# Antibody variants against an archaeal DUF5611 domain-containing protein

Our target is a DUF5611 domain-containing protein from Archaea: MREYRIKKGHNQDISALIENHFGTKGDIFKGINFEVEGIGKVDMKQEKNFLIVDIEPPKKVYSDPNLIKKWNEFLFEATGMTSKERKKEFGKIKK

Our starting antibody Fv, with each chain numbered sequentially, is: VH: QVQLVQSGAEVKKPGASVKVSCKAFGYTFTAFYIHWVRQAPGQGLEWVGWINPNSGKTNYAQKFQGRVTMTRDTSISTAYMELSRLRSDDTAVYYCARFEIFLPFLDIWGQGTMVTVSS VL: DIQMTQSPSSVSASVGDRVTIACRASESVGDYLNWYQQRPGKAPQLLIYAASTLHSGVPSRFSGSGSGTDFTLTINSLQPEDFATYYCQQAHGYPWTFGGGTKLEIK

Every structure and every change in binding described here is a computed prediction rather than a measurement.

## The target's N-terminus

We begin with heavy-chain T30->L, in CDR-H1. Carrying this edit, the binder is predicted to attach to the target more firmly. The threonine makes a backbone-to-backbone hydrogen bond with target M1, and the leucine makes the very same bond, so the contacts don't explain the gain. We keep L30, and this mutant becomes the running best.

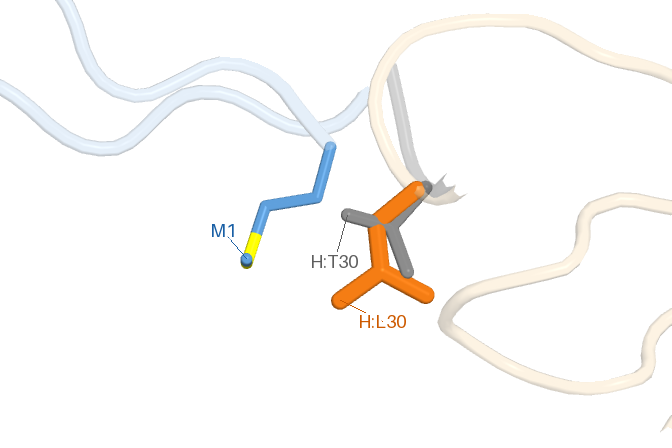
Heavy-chain T30->L beside target M1, with the old side chain in gray, the new one in orange and the target in blue. Here and below, any dashes link polar atoms that lie close in one sampled model; the discussion ignores those that don't recur across predictions.

## Around the target's K59 to S63 loop

Now take two light-chain edits together, G30->Q in CDR-L1 and A91->L in CDR-L3. Under this pair, the interface is expected to become much weaker. Beforehand, light-chain G30 just brushes target S63, and A91 just brushes target V61. Afterwards, the binder can't be placed on the target with any confidence. Perhaps these small residues sit where larger ones have no room, but we can't tell which edit is responsible. Neither goes forward.

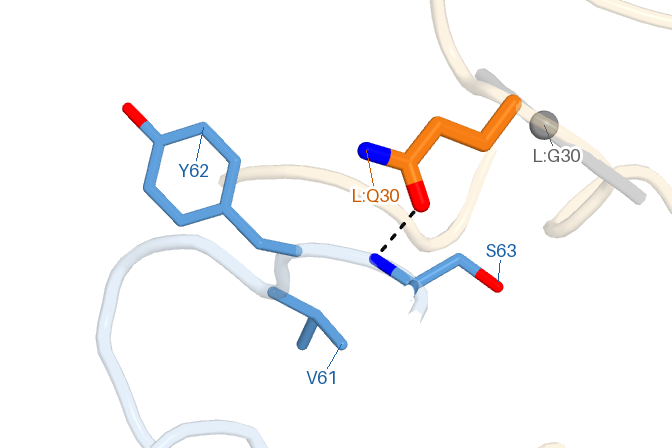
Light-chain G30->Q, with target V61, Y62 and S63.

The next mutant combines heavy-chain E100->Y, in CDR-H3, with light-chain Y32->F, in CDR-L1. Taken together, these edits appear to strongly disfavor binding in the prediction. In the running best, heavy-chain E100 forms a salt bridge with target R2, while light-chain Y32 rests against target V61. The mutant gives us no dependable structure to compare. Losing a charge seems more drastic than losing a hydroxyl, although this pair alone can't separate the two. We leave both edits behind.

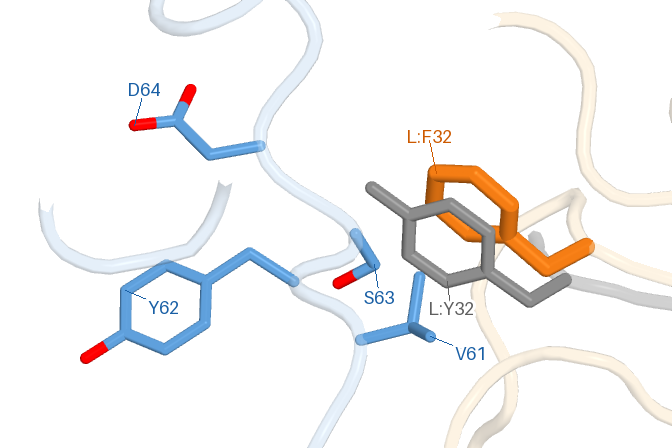
Light-chain Y32->F, with target V61, Y62, S63 and D64.

What about light-chain G93->D, in CDR-L3? The predicted binding verdict is much worse. The glycine only grazes target K59 and K60, and with aspartate there the complex has no reliable arrangement. You might expect an acid to suit those lysines. But glycine takes up almost no space and permits unusual backbone angles, and the loop may depend on either property. The glycine stays.

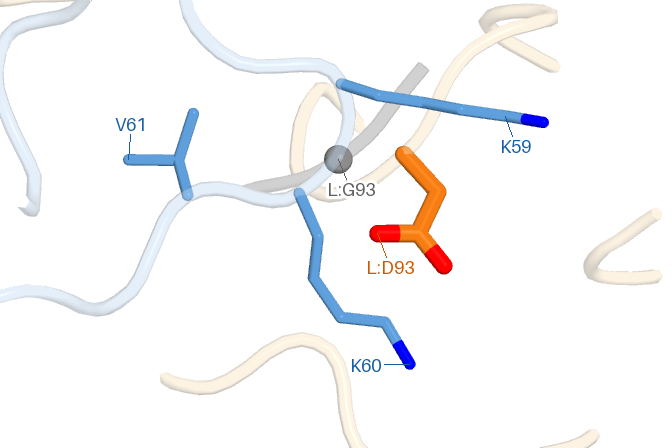
Light-chain G93->D, with target K59, K60 and V61.

Move one residue along, to light-chain Y94->E. With this edit, the binder is predicted to hold on about as firmly as before. The tyrosine lies against target P57 and K59, and its backbone hydrogen-bonds to the backbone of K59. Glutamate keeps that bond and gives up the packing. Elsewhere, heavy-chain N54 settles against target D54, and heavy-chain W50 loses touch with target P57. The ring at light-chain position 94 seems dispensable, but with no advantage to show, the running best is unchanged.

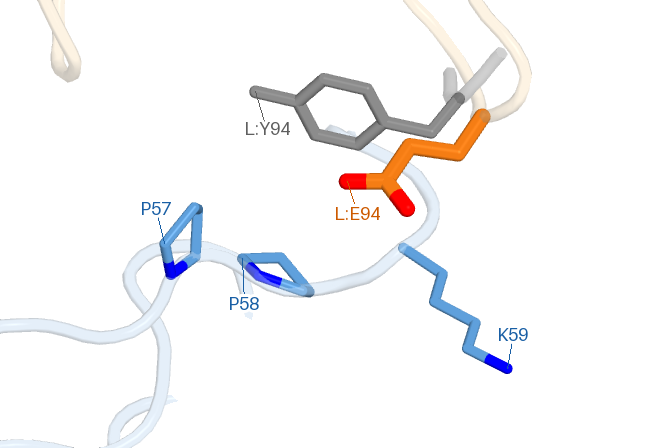
Light-chain Y94->E, with target P57, P58 and K59.

## CDR-H1 and CDR-L3

In CDR-H1, consider heavy-chain A31->G. Under this edit, the modelled interface becomes weaker. Alanine hydrogen-bonds through its backbone to target M1 and R2, and it leans on F90 in a target helix. Glycine preserves the hydrogen bonds but loses the F90 contact, and heavy-chain W50 again comes away from target P57. Even a methyl group seems useful here, whether by filling space or by steadying the loop. We keep the alanine.

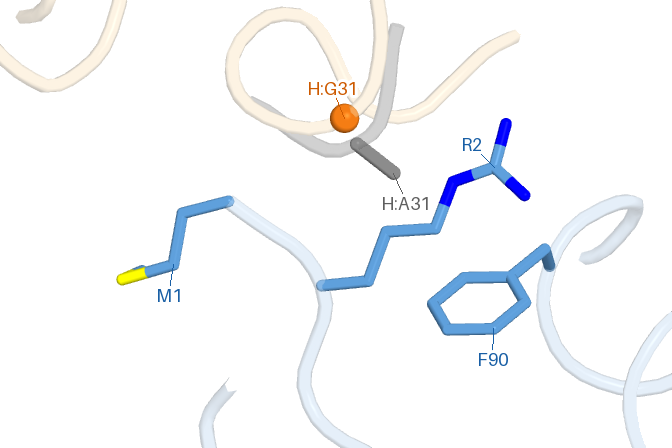
Heavy-chain A31->G, with target M1, R2 and F90.

Over in CDR-L3, we have light-chain H92->W. Taken on its own, this edit is predicted to disfavor binding heavily. The histidine sits against target K60 and hydrogen-bonds to the backbone of target V61, using its own backbone as well as its side chain. With tryptophan, no trustworthy placement emerges. A reasonable inference is that the larger ring can't reproduce histidine's fit and hydrogen-bonding geometry. The edit is dropped.

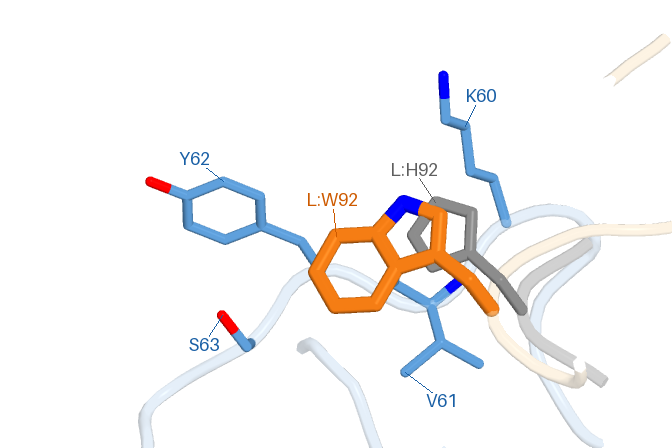
Light-chain H92->W, with target K60, V61, Y62 and S63.

Next comes heavy-chain F32->Y, in CDR-H1. Here the computed verdict on binding is roughly steady. Either ring makes only glancing contact with target R2 and F90, and the added hydroxyl finds no partner on the target. Neighboring heavy-chain A31 loses its contact with F90, which suggests that this loss alone doesn't explain the A31->G result. The running best keeps F32.

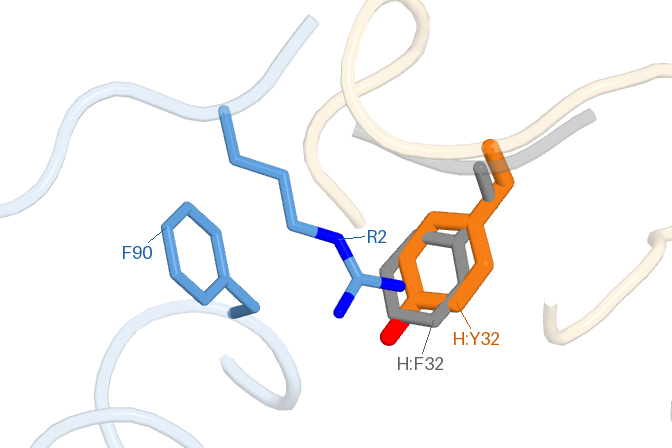
Heavy-chain F32->Y, with target R2 and F90.

## CDR-H3 and the neighboring light chain

Let's turn to heavy-chain P104->Y, in CDR-H3. Carrying this edit, the binder is predicted to attach far more firmly. The proline has no consistent contact with the target, whereas the tyrosine reaches target P57 and V61. Light-chain H92 also gains a contact with target Y62.

Proline and valine offer nonpolar surfaces that suit a broad aromatic ring, so the tyrosine probably covers a patch that was underused. Removing the binder's proline may also let CDR-H3 adjust. Y104 joins L30 in the running best.

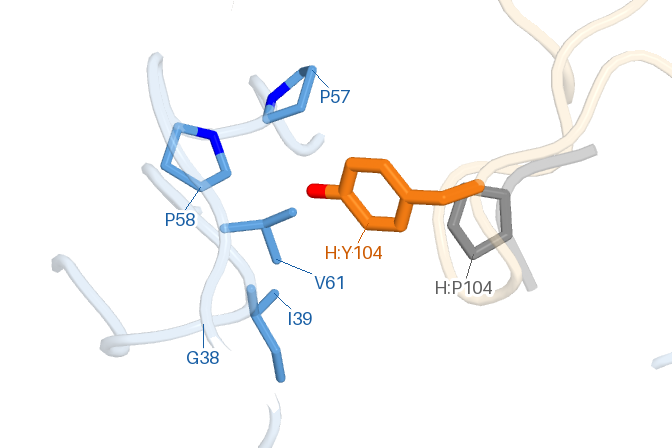
Heavy-chain P104->Y, with target G38, I39, P57, P58 and V61.

In the same loop is heavy-chain F102->Y. Under this edit, the interface is expected to be neither clearly stronger nor clearly weaker. Phenylalanine nestles among target I39, I55, I68 and W71, a thoroughly hydrophobic group. Tyrosine keeps I55 and W71, gives up I39 and I68, and instead touches target R2 and hydrogen-bonds to target Y4. It looks like an even trade of nonpolar packing for a more polar arrangement, and we stay with F102.

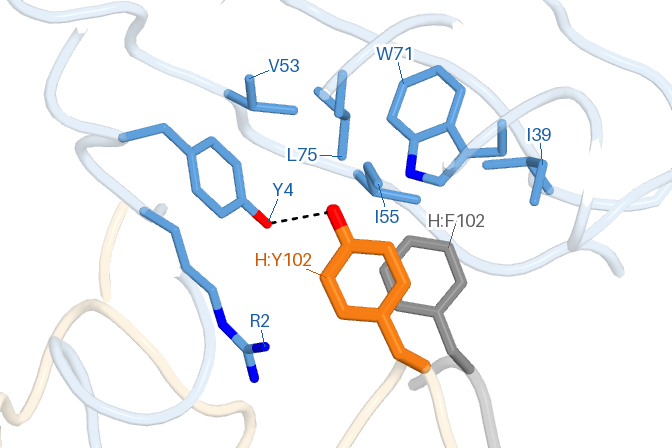
Heavy-chain F102->Y, among target residues including R2, Y4, I39, I55 and W71.

We return to CDR-L3 for light-chain H92->M. By itself, this edit appears to disfavor binding in the calculation. Methionine retains the backbone-to-backbone bond with target V61 and the contact with target K60. It packs against V61 where histidine reached target Y62, and the side-chain hydrogen bond to V61 is gone. Together with the tryptophan result, this suggests that the site prefers histidine's compact, polar ring. H92 remains.

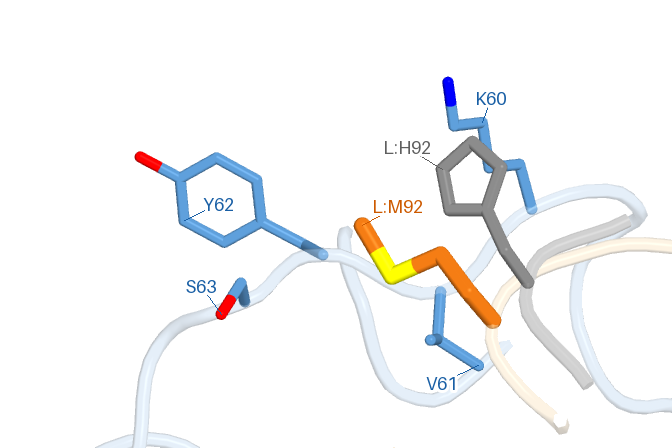
Light-chain H92->M, with target K60, V61, Y62 and S63.

## The target's C-terminal end and its D54 to K59 stretch

Here are two heavy-chain edits at once, T28->P in CDR-H1 and N54->Y in CDR-H2. The predicted binding verdict for the pair is improved. Threonine hydrogen-bonds to the backbone of target E89 and F90, and proline exchanges those bonds for packing against target F90 and I93. At heavy-chain position 54, asparagine touches target M1 and hydrogen-bonds to target D54, while tyrosine lies against both.

There are shifts nearby, too. Heavy-chain Y27 gains a backbone-to-backbone bond with target K94, and heavy-chain W50 moves from target P57 to E56. The new contacts may outweigh the lost hydrogen bonds, but we can't credit either edit alone. Both enter the running best.

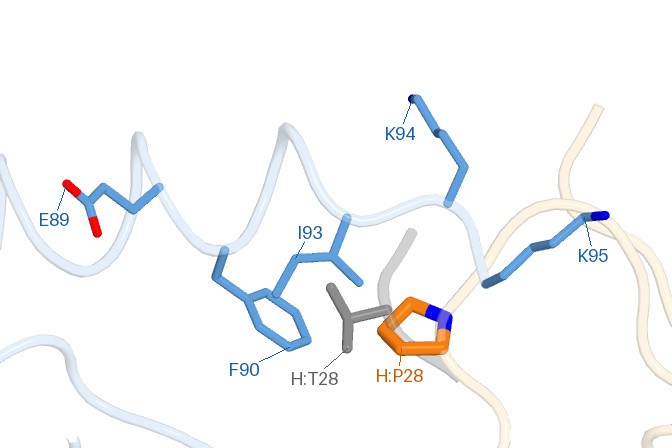
Heavy-chain T28->P, with target E89, F90, I93, K94 and K95.

Another heavy-chain pair is Y33->F in CDR-H1 with F99->Y in CDR-H3. Carrying these, the binder is expected to attach far less firmly. Heavy-chain Y33 hydrogen-bonds to the backbone of target I55 and rests on target P57, and phenylalanine keeps only the packing. Heavy-chain F99 skims P57, while its replacement makes no lasting contact.

Further off, heavy-chain Y104 loses target P57 and light-chain H92 loses target Y62. Heavy-chain W50 regains P57, and heavy-chain K57 is no longer close to the like charge of target K41, but evidently that doesn't compensate. The missing bond to I55 is a plausible cause, though neither edit is tested alone. We carry neither forward.

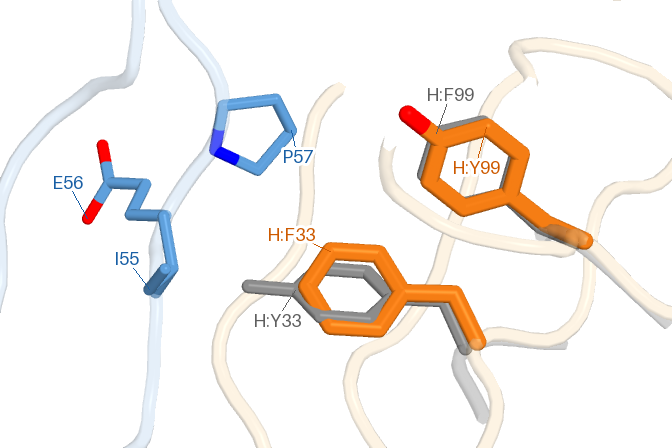
Heavy-chain Y33->F and F99->Y, with target I55, E56 and P57.

Now consider light-chain Y94->F, in CDR-L3. Under this edit, the computed interface stays about as strong. Like the tyrosine, phenylalanine lies against target K59 and bonds to it backbone to backbone. It also touches target P57, as heavy-chain W50 now does, without a clear benefit. Since glutamate is tolerated too, the backbone probably matters more than the side chain here. The running best keeps Y94.

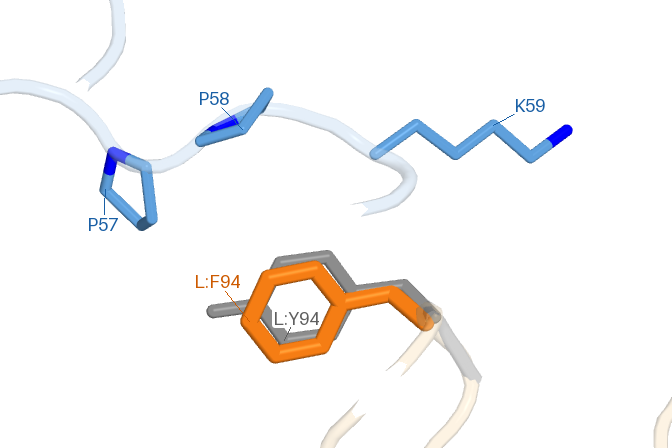
Light-chain Y94->F, with target P57, P58 and K59.

## Facing target R2

In CDR-H3, take heavy-chain E100->T. On its own, this edit is predicted to disfavor binding sharply. Glutamate pairs with the positive charge of target R2. Threonine is shorter and neutral, and with it the binder's position becomes uncertain, so we have no new contacts to read. The likely reason is the lost salt bridge, which also fits the earlier mutant containing heavy-chain E100->Y. We keep the glutamate.

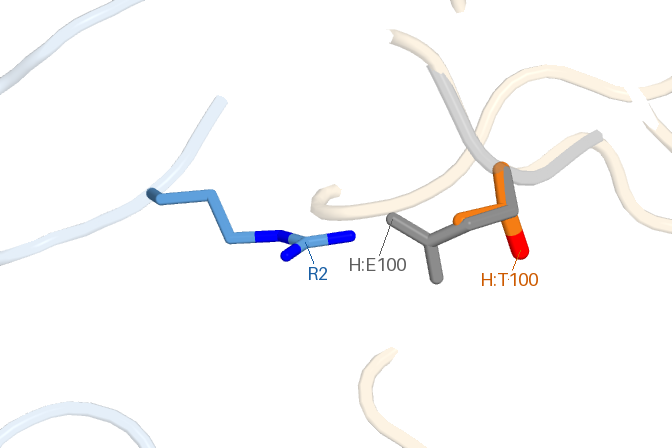
Heavy-chain E100->T beside target R2, with the mutant laid onto the pose of the running best.

## The interface as a whole

The best design overall carries heavy-chain T28->P, T30->L, N54->Y and P104->Y, with the light chain unchanged: VH: QVQLVQSGAEVKKPGASVKVSCKAFGYPFLAFYIHWVRQAPGQGLEWVGWINPYSGKTNYAQKFQGRVTMTRDTSISTAYMELSRLRSDDTAVYYCARFEIFLYFLDIWGQGTMVTVSS VL: DIQMTQSPSSVSASVGDRVTIACRASESVGDYLNWYQQRPGKAPQLLIYAASTLHSGVPSRFSGSGSGTDFTLTINSLQPEDFATYYCQQAHGYPWTFGGGTKLEIK

It is predicted to bind far better than the starting design, and its interface is modelled with confidence. In this complex, heavy-chain L30 also packs against target M1.

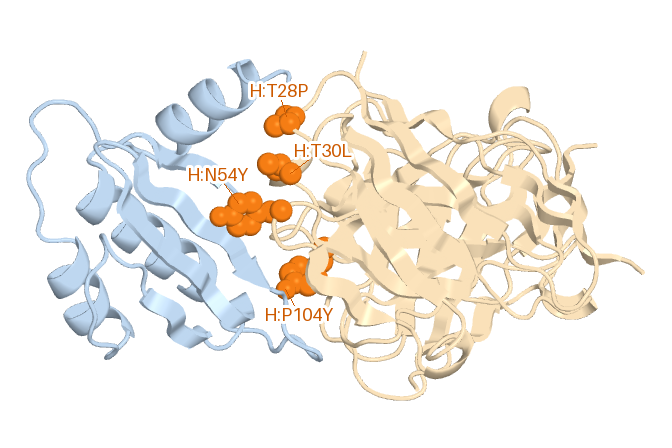
The whole final complex, with the target in pale blue, the binder in pale orange and the side chains that differ from the start as orange spheres.

So what does this target want from a binder? The predictions favor an acidic side chain at heavy-chain position 100, facing target R2, and a tyrosine ring at heavy-chain 104, covering target P57 and V61. They favor histidine at light-chain 92, bonded to the backbone of V61, and they prefer leucine to threonine at heavy-chain 30. On the less direct evidence of paired edits, they also favor heavy-chain P28 together with Y54, and heavy-chain Y33 with its hydroxyl directed at target I55.

There is some freedom as well. Heavy-chain 102 accepts phenylalanine or tyrosine against target I55 and W71, and light-chain 94 accepts quite different side chains while its backbone holds target K59.

The predictions argue against removing the charge at heavy-chain 100, trimming heavy-chain A31 to glycine, or swapping light-chain H92 for a large nonpolar residue. Along the target's K59 to S63 loop, they favor leaving the small light-chain residues small, with no aspartate in place of G93 and no joint enlargement of G30 and A91.